The target is diadenosine tetraphosphate hydrolase from Bacteroidota.

Target sequence: MNFKTIEYLKNGNPKQQRAYGVFTKYAVMEHLSPYEPVLAGTIPIAIDVDNSDLDIICYWEDAKQFRTTLTNCFSDYAGYKLSESEVRGQYTVIASFMLAGFEVEVFGQNTPSHEQLAYRHMLIENYLLNMMGGEFRENIRRLKLEGLKTEPAFAQALGLQGDPYLELLKYEKEMAELPQ

Starting minibinder sequence: MTDEERRARGHHPVPPALIERMRELARQYGLDELLPDIDELAGVWDNERSLTLLIRVHVRIEKAAAQ

Co-folded model of the target and the binder:
Amino acid sequence: MNFKTIEYLKNGNPKQQRAYGVFTKYAVMEHLSPYEPVLAGTIPIAIDVDNSDLDIICYWEDAKQFRTTLTNCFSDYAGYKLSESEVRGQYTVIASFMLAGFEVEVFGQNTPSHEQLAYRHMLIENYLLNMMGGEFRENIRRLKLEGLKTEPAFAQALGLQGDPYLELLKYEKEMAELPQ
Amino acid sequence: MTDEERRARGHHPVPPALIERMRELARQYGLDELLPDIDELAGVWDNERSLTLLIRVHVRIEKAAAQ
């Protein structure tokens, strides 16, 4: 699965196909193209429950330029907000807005998108979902419906102890040997 | 902890279908040395140690399938 493009959404489940249509109609990823945009979160790996969030992670070298781009491209959408925060020790620029029935969040950090935690977690989680099969996927979805966040849900289903956001990363080494 | 207690906590065992598929592919690709590890994974709920072994075995099989 190539998560560095959105082409996989085109023939995905109904929500994925709707996301593909929105991204192409409004040129969202094209506007963000200077910033290594990646759709992350639960929709790409089909474990979303109840809401319609589109989480886009980006890499900026100049936060001011990135903020200007976000304002220029997205400030006219309903509910537009631009904020800054520290997310797990990383300065993060966040824009959120409503687009065609989706809640869109754009997260930018001074870290290449493929090195960001959200991307790394998504790859590990997608691998586990594909390896373990449909019953495991439904178990994850059930745990999320019960109120768990994604990484805690995986940790509980797999019987892992400690901080879920760190424990899942331990398996990156084992997965590094997978064919490309 | 018993299997019933693990299931009540939401733990997910290694799926029997995955075990069967890994065994089949290991034989197909000449990886019979993995069969004891695959058999050991069946019914195991010690997920930290078992998950590491499961991923190593699965990666070996996926690499062979890609040749």
């Amino acid at each position: 699965m190539n998560f560095k493009t959105i082409e996989y959404l085109k023939n995905g489940n109904p929500k994925q196909q709707r996301a593909y249509g929105v991204f192409t109609k409004y040129a969202v990823m094209e506007h963000l193209s200077p910033y290594e945009p990646v759709l992350a979160g639960t929709i790409p790996i089909a474990i979303d429950v109840d809401n319609s969030d589109l989480d886009i992670i980006c890499y900026w070298e100049d936060a001011k330029q990135f903020r200007t781009t976000l304002t220029n491209c997205f400030s006219d959408y309903a509910g537009y907000k631009l904020s800054e925060s520290e997310v797990r020790g990383q300065y993060t620029v966040i824009a959120s807005f409503m687009l065609a029935g989706f809640e869109v969040e754009v997260f930018g950090q001074n870290t290449p998108s493929h090195e960001q935690l959200a991307y790394r977690h998504m790859l590990i989680e997608n691998y586990l979902l594909n390896m373990m099969g449909g019953e495991f996927r439904e178990n994850i979805r059930r745990l999320k419906l019960e109120g768990l966040k994604t990484e805690p849900a995986f940790a509980q289903a797999l019987g892992l102890q400690g901080d879920p956001y760190l424990e899942l990363l331990k398996y990156e080494k084992e997965m590094a040997e997978l064919p490309q | 902890m018993t299997d019933e207690e693990r299931r009540a906590r939401g733990h997910h065992p290694v799926p029997p279908a995955l075990i069967e598929r890994m065994r089949e592919l290991a034989r197909q690709y000449g990886l019979d040395e993995l069969l004891p590890d695959i058999d050991e994974l069946a019914g195991v709920w010690d997920n930290e140690r078992s998950l590491t072994l499961l991923i190593r075995v699965h990666v070996r099989i996926e690499k062979a399938a890609a040749q």

All structures and binding effects described here are computed predictions, and none has been tested by experiment.

Q: What does p.Arg21Val + p.Leu51Pro, in the binder's second and fourth helices, do to the starting design?

A: Predicted binding is greatly reduced. Binder Arg21 only grazes target Met131, but Leu51 rests against target Leu158, Leu160 and Tyr171. The variant cannot be placed reliably on the target. Proline probably disrupts the helix and its hydrophobic contact, though the two mutations are not separated. The starting sequence remains the working design.

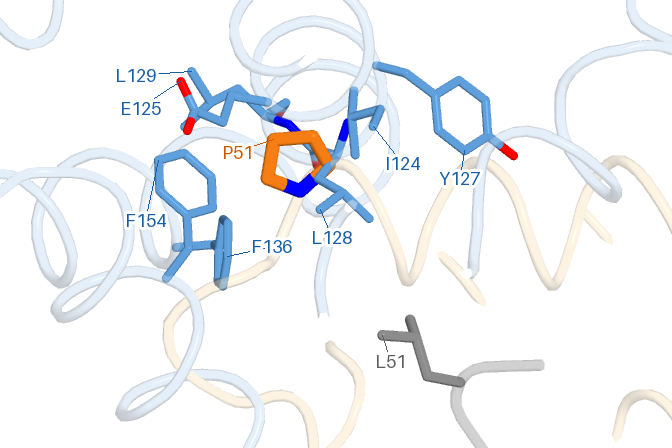
Binder p.Leu51Pro overlaid on the earlier pose near target Tyr127, Leu128 and Phe154, with the old side chain gray, the new one orange and target residues blue. Only one of the repeated predictions is pictured each time, with dashes for its possible hydrogen bonds; a bond that most other predictions lack is treated as absent in the text.

Q: How does p.Leu54Val + p.Ile55Leu fare in the fourth helix?

A: This variant is far less likely to bind, by the model, and has no dependable pose. Binder Leu54 normally meets target Met131, while Ile55 meets target Tyr127, Tyr171 and Glu174. Both replacements are still hydrophobic, suggesting that shape matters at one or both positions.

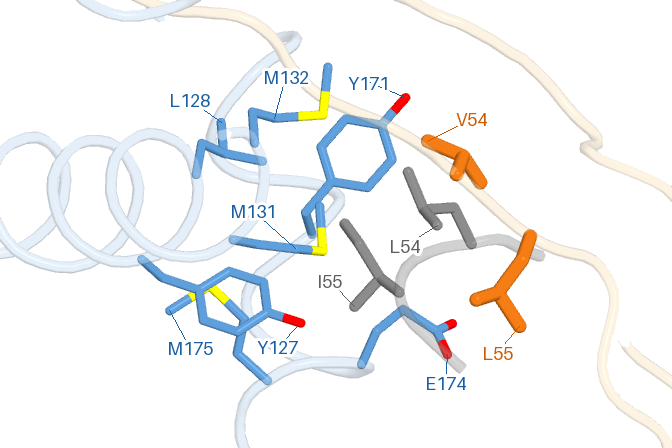
Binder p.Leu54Val + p.Ile55Leu on the earlier pose, with target Tyr127, Met131 and Tyr171.

Q: What happens with p.Leu18Phe in the second helix?

A: It is predicted to bind more weakly. Phenylalanine keeps leucine's contact with target Met131, and binder Asn47 gains a hydrogen bond to the target's Gly159 backbone. However, binder Pro15 loses contact with target Met132, so the larger ring may displace the neighboring loop.

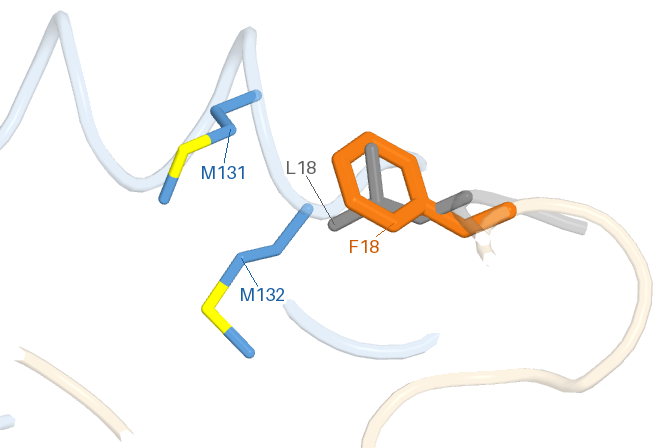
Binder p.Leu18Phe beside target Met131 and Met132.

Q: What about p.Arg21Gly + p.Glu62Asp, in the second and fourth helices?

A: Predicted binding falls sharply, and no convincing complex forms. Aspartate may be too short to lie against target Leu178 and Pro179 as binder Glu62 does, while glycine may loosen the second helix. Either could be responsible.

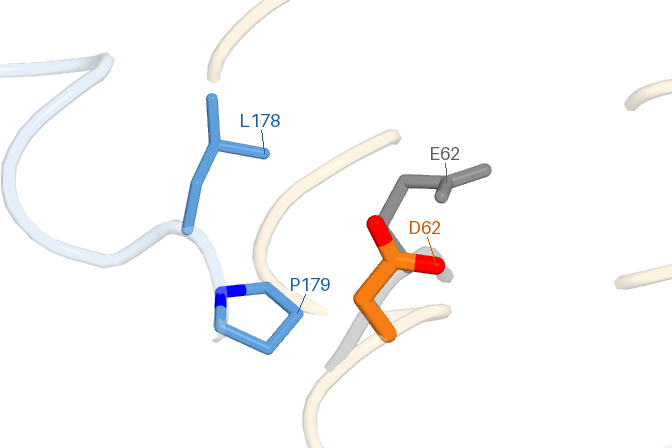
Binder p.Glu62Asp on the earlier pose, with target Leu178 and Pro179.

Q: What does p.Val59Ala do in the fourth helix?

A: It greatly reduces predicted binding. Binder Val59 sits against target Glu177 and Leu178, and with alanine the model finds no reliable placement. Only two methyl groups are removed, which suggests that filling this small space matters a great deal.

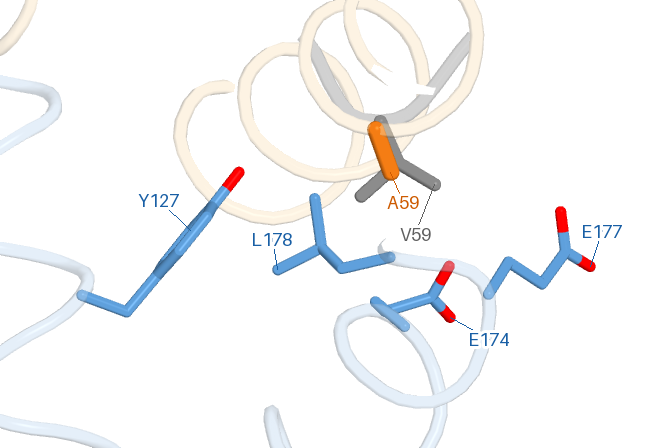
Binder p.Val59Ala with target Tyr127, Glu174, Glu177 and Leu178.

Q: How does the binder's first loop respond to p.His11Ser + p.His12Phe?

A: Predicted binding is essentially unchanged, so the working design stays. Binder Ser11 gives up histidine's contact with target Gly159 and only brushes target Gln156 and Ala157. Binder Phe12 keeps the backbone hydrogen bond to target Ala157 and the contacts with Glu135 and Phe136, adding Met132 and Asn139. A gain and a loss may cancel, or neither may matter much.

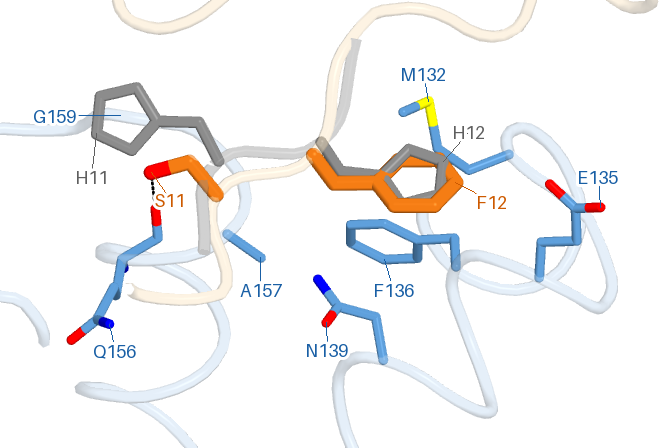
Binder p.His11Ser + p.His12Phe with target Glu135, Phe136, Ala157 and Gly159.

Q: What comes of p.His12Met + p.Lys63Arg, in the first loop and fourth helix?

A: This variant is predicted to bind more tightly and becomes the working design. Binder Met12 retains histidine's contacts and also reaches target Asn139. Binder Arg63 keeps lysine's salt bridge to target Glu177 and adds a hydrogen bond to that residue's backbone. Methionine's flexibility and arginine's extra hydrogen bond donors could both help, but neither mutation is tested alone.

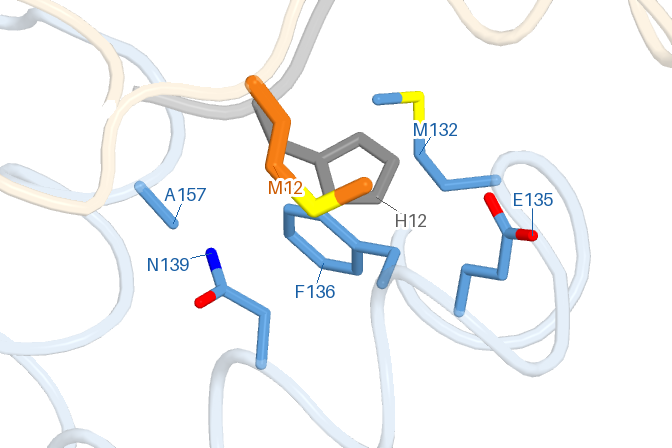
Binder p.His12Met with target Glu135, Phe136, Asn139 and Ala157.

Q: What is the effect of p.Leu54Asp + p.Ile55Thr in the fourth helix?

A: Binding becomes far less likely, by the model, which cannot settle on a pose. The original side chains cover a largely nonpolar target surface that includes Met131, Tyr127 and Tyr171. Burying a charge and a hydroxyl there would probably cost favorable interactions with water for little return.

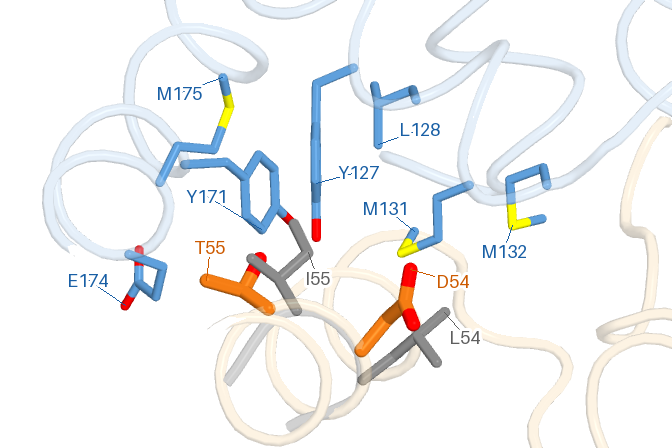
Binder p.Leu54Asp + p.Ile55Thr on the earlier pose, with target Tyr127, Met131 and Tyr171.

Q: How does p.Glu62Met fare, toward the end of that helix?

A: Predicted binding stays about level, and the mutation is not kept. Methionine lies against target Leu178 and Pro179 just as glutamate does. This contact seems to depend more on a long, flexible side chain than on negative charge.

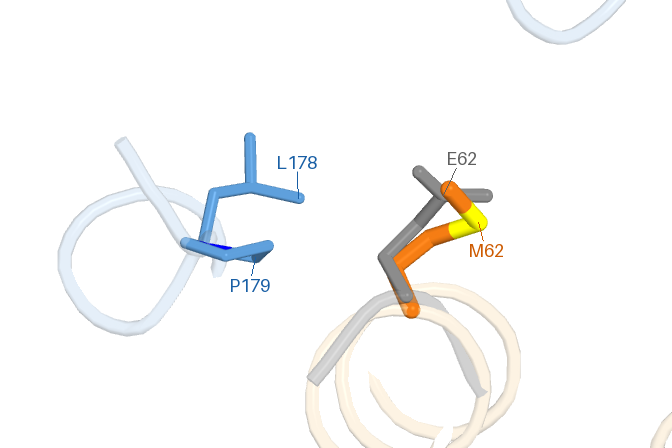
Binder p.Glu62Met beside target Leu178 and Pro179.

Q: What follows from p.Met12Leu + p.Glu62Leu, in the first loop and fourth helix?

A: The variant is predicted to bind much more weakly, with no trustworthy pose. In the working design, binder Met12 touches target Glu135, Phe136 and Asn139, and binder Glu62 touches target Leu178 and Pro179. Both positions accept methionine, so leucine's branched shape is a likelier problem than its hydrophobicity, though at which site is unclear.

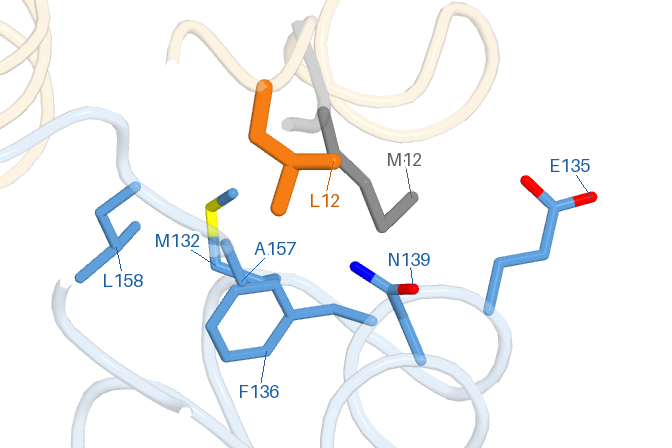
Binder p.Met12Leu on the earlier pose, with target Glu135, Phe136 and Asn139.

Q: What does p.Glu48Tyr + p.Leu51Glu do at the start of the fourth helix?

A: Predicted binding is greatly reduced, and the binder's placement becomes uncertain. Replacing binder Glu48 removes a negative charge near target Glu167, but binder Glu51 introduces one where leucine meets target Leu158, Leu160 and Tyr171. Charging that hydrophobic patch plausibly outweighs any relief, although tyrosine's own effect is unknown.

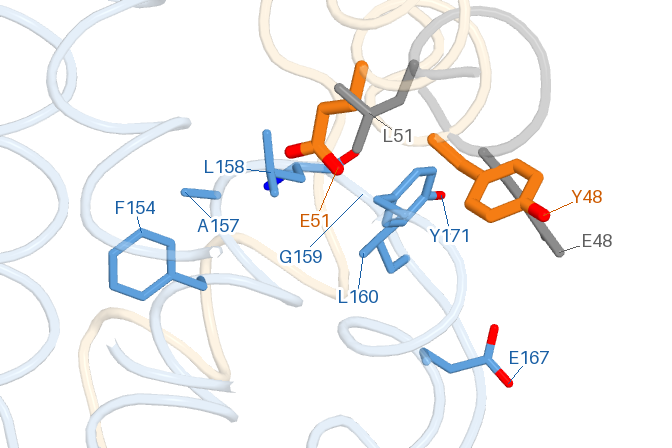
Binder p.Glu48Tyr + p.Leu51Glu on the earlier pose, with target Leu158, Leu160, Glu167 and Tyr171.

Q: And p.Ile55Trp, in the middle of that helix?

A: The model makes this variant far less likely to bind and gives it no reliable pose. Binder Ile55 fits among target Tyr127, Tyr171 and Glu174, where tryptophan's double ring is probably too bulky.

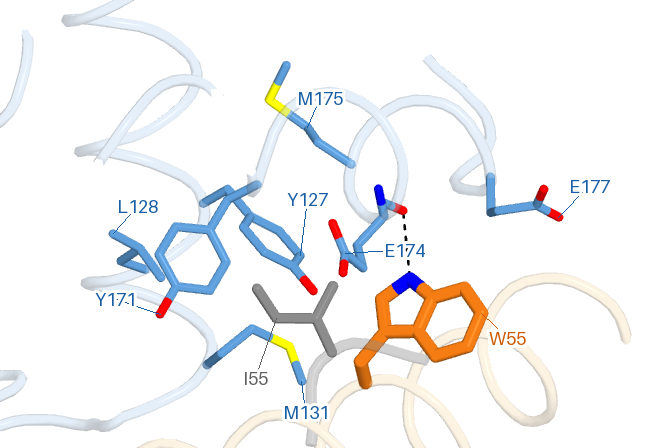
Binder p.Ile55Trp with target Tyr127, Tyr171 and Glu174.

Q: What happens with p.Leu51Tyr, one turn earlier?

A: Predicted binding is reduced. Tyrosine still meets target Leu158 and Tyr171 but trades Leu160 for Met132. Binder Asn47 also loses contact with target Leu158, while binder Glu48 gains a salt bridge to target Lys170. The larger, more polar ring appears to fit this patch less well than leucine.

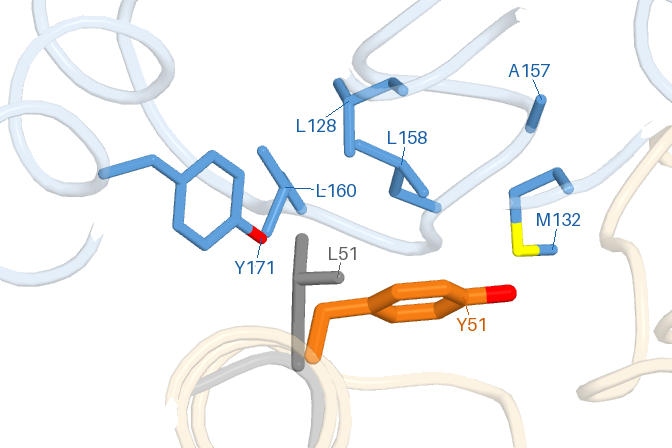
Binder p.Leu51Tyr with target Met132, Leu158, Leu160 and Tyr171.

Q: How does the neighboring pair p.Glu62Phe + p.Arg63Lys fare?

A: Much weaker binding is predicted, without a credible complex. Lysine may forfeit arginine's hydrogen bond to the target's Glu177 backbone, but the starting design holds a pose with lysine here. That casts suspicion on a rigid phenylalanine beside target Leu178 and Pro179, without isolating it.

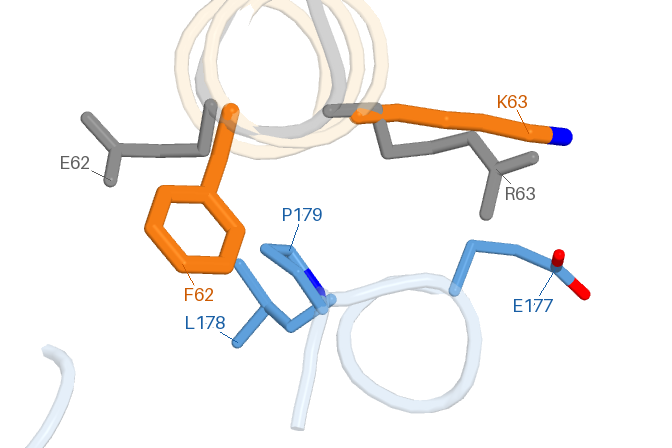
Binder p.Glu62Phe + p.Arg63Lys on the earlier pose, with target Glu177, Leu178 and Pro179.

Q: What about p.Pro15Val + p.Val59Thr, in the first loop and fourth helix?

A: Predicted binding drops steeply, and no clear pose emerges. Binder Pro15 touches target Met132 and may stiffen its loop. Threonine resembles valine in shape but would bring a hydroxyl toward target Leu178. Either change could undermine the fit.

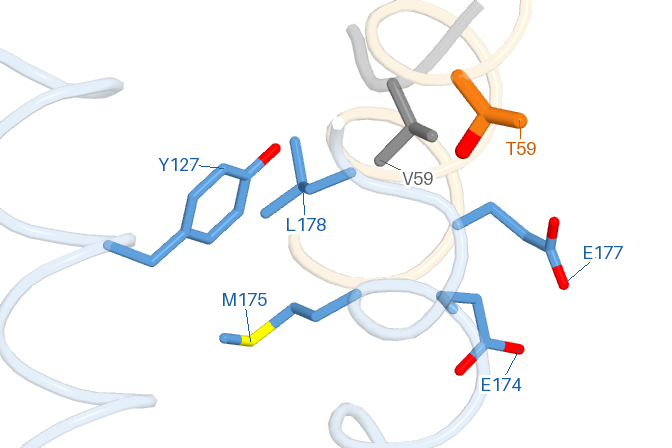
Binder p.Val59Thr on the earlier pose, with target Glu177 and Leu178.

Q: What does p.His58Tyr do in the fourth helix?

A: It is predicted to bind more weakly. Binder His58 lies against target Tyr127 and Met131 and forms a hydrogen bond with the former. Tyrosine still touches both and also reaches target Leu178, but the hydrogen bond is gone. Elsewhere, binder Ile55 picks up target Met131, while binder Arg63 no longer rests closely against target Glu177. The extra surface apparently does not make up for a well-placed polar interaction.

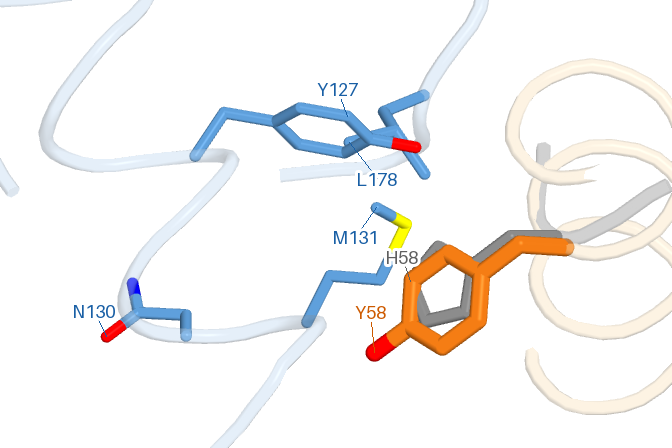
Binder p.His58Tyr with target Tyr127, Met131 and Leu178.

Q: What is the effect of p.His11Gly + p.Val59Thr, in the first loop and fourth helix?

A: This variant is far less likely to bind, by the model, though it has a pose to inspect. Binder Thr59 keeps target Leu178 but loses Glu177, and binder Gly11 only skims target residues Gln156 to Gly159. Backbone hydrogen bonds from binder Arg9 and Gly10 to target Gln156 and Asn139 disappear. New contacts, including binder Trp45 bonding to the target's Leu158 backbone, do not compensate. Glycine may make the loop too mobile, but threonine could share the blame.

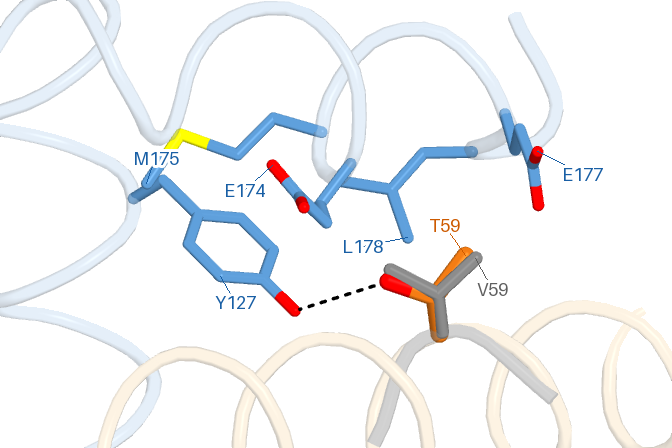
Binder p.Val59Thr with target Tyr127, Glu174, Glu177 and Leu178.

Q: How does p.Asp46Pro fare, in the loop before the fourth helix?

A: Predicted binding is improved, and this variant becomes the working design. Binder Asp46 has no lasting contact with the target, whereas Pro46 settles against target Leu158. Binder His11 also reaches that leucine, binder Glu48 forms a salt bridge with target Lys170, and binder Ile55 trades target Tyr127 for Met131. Binder Asn47 and Glu62 let go of target Leu158 and Pro179, respectively. Proline's nonpolar ring probably suits the leucine better than a charged side chain does, and it may steady the loop as well.

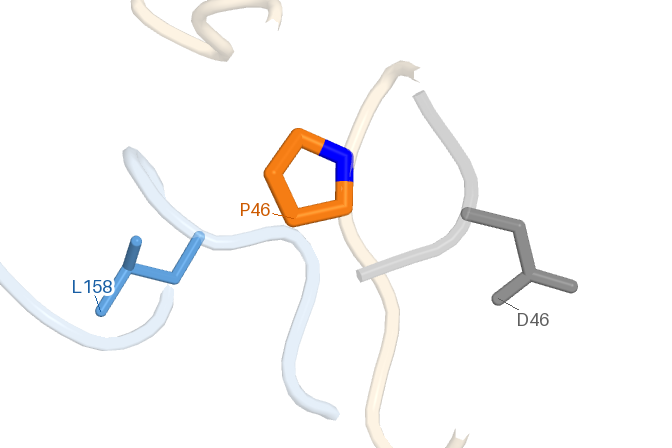
Binder p.Asp46Pro beside target Leu158.

The best design overall carries p.His12Met + p.Asp46Pro + p.Lys63Arg. It is predicted to bind much more tightly than the starting design, and the model is confident about its interface.

Final minibinder sequence: MTDEERRARGHMPVPPALIERMRELARQYGLDELLPDIDELAGVWPNERSLTLLIRVHVRIERAAAQ

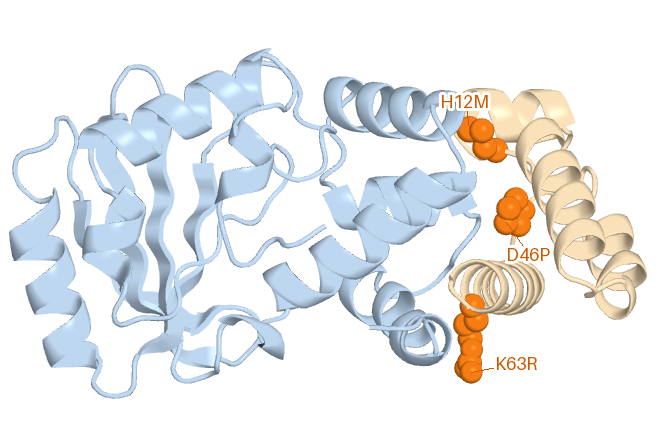
The whole final complex, with the target pale blue, the binder pale orange and the side chains of p.His12Met + p.Asp46Pro + p.Lys63Arg as orange spheres.

Against this target, the predictions favor a helix with a closely fitted hydrophobic face. Binder Leu51 meets target Leu158, Leu160 and Tyr171, binder Leu54 and Ile55 cover target Met131, and binder Val59 fills the space by target Glu177 and Leu178. These positions appear to need aliphatic side chains of just that size and shape, since every variant that alters one has weaker predicted binding. Alongside them, the model favors histidine at binder position 58, hydrogen bonded to target Tyr127, and a long, flexible side chain such as glutamate or methionine at position 62.

The binder's loops supply a second grip, through backbone hydrogen bonds to target Asn139, Gln156 and Ala157 and through a proline at position 46 against target Leu158. Binder Met12 near target Phe136 and binder Arg63 near target Glu177 are favored as a pair, with their separate contributions unknown.

The predictions argue against larger aromatic side chains at binder positions 18, 51, 55 and 58, and against shrinking Val59. Less certainly, because these mutations come in pairs, they also argue against charges, hydroxyls or proline on the helix's hydrophobic face, and against loosening the first loop.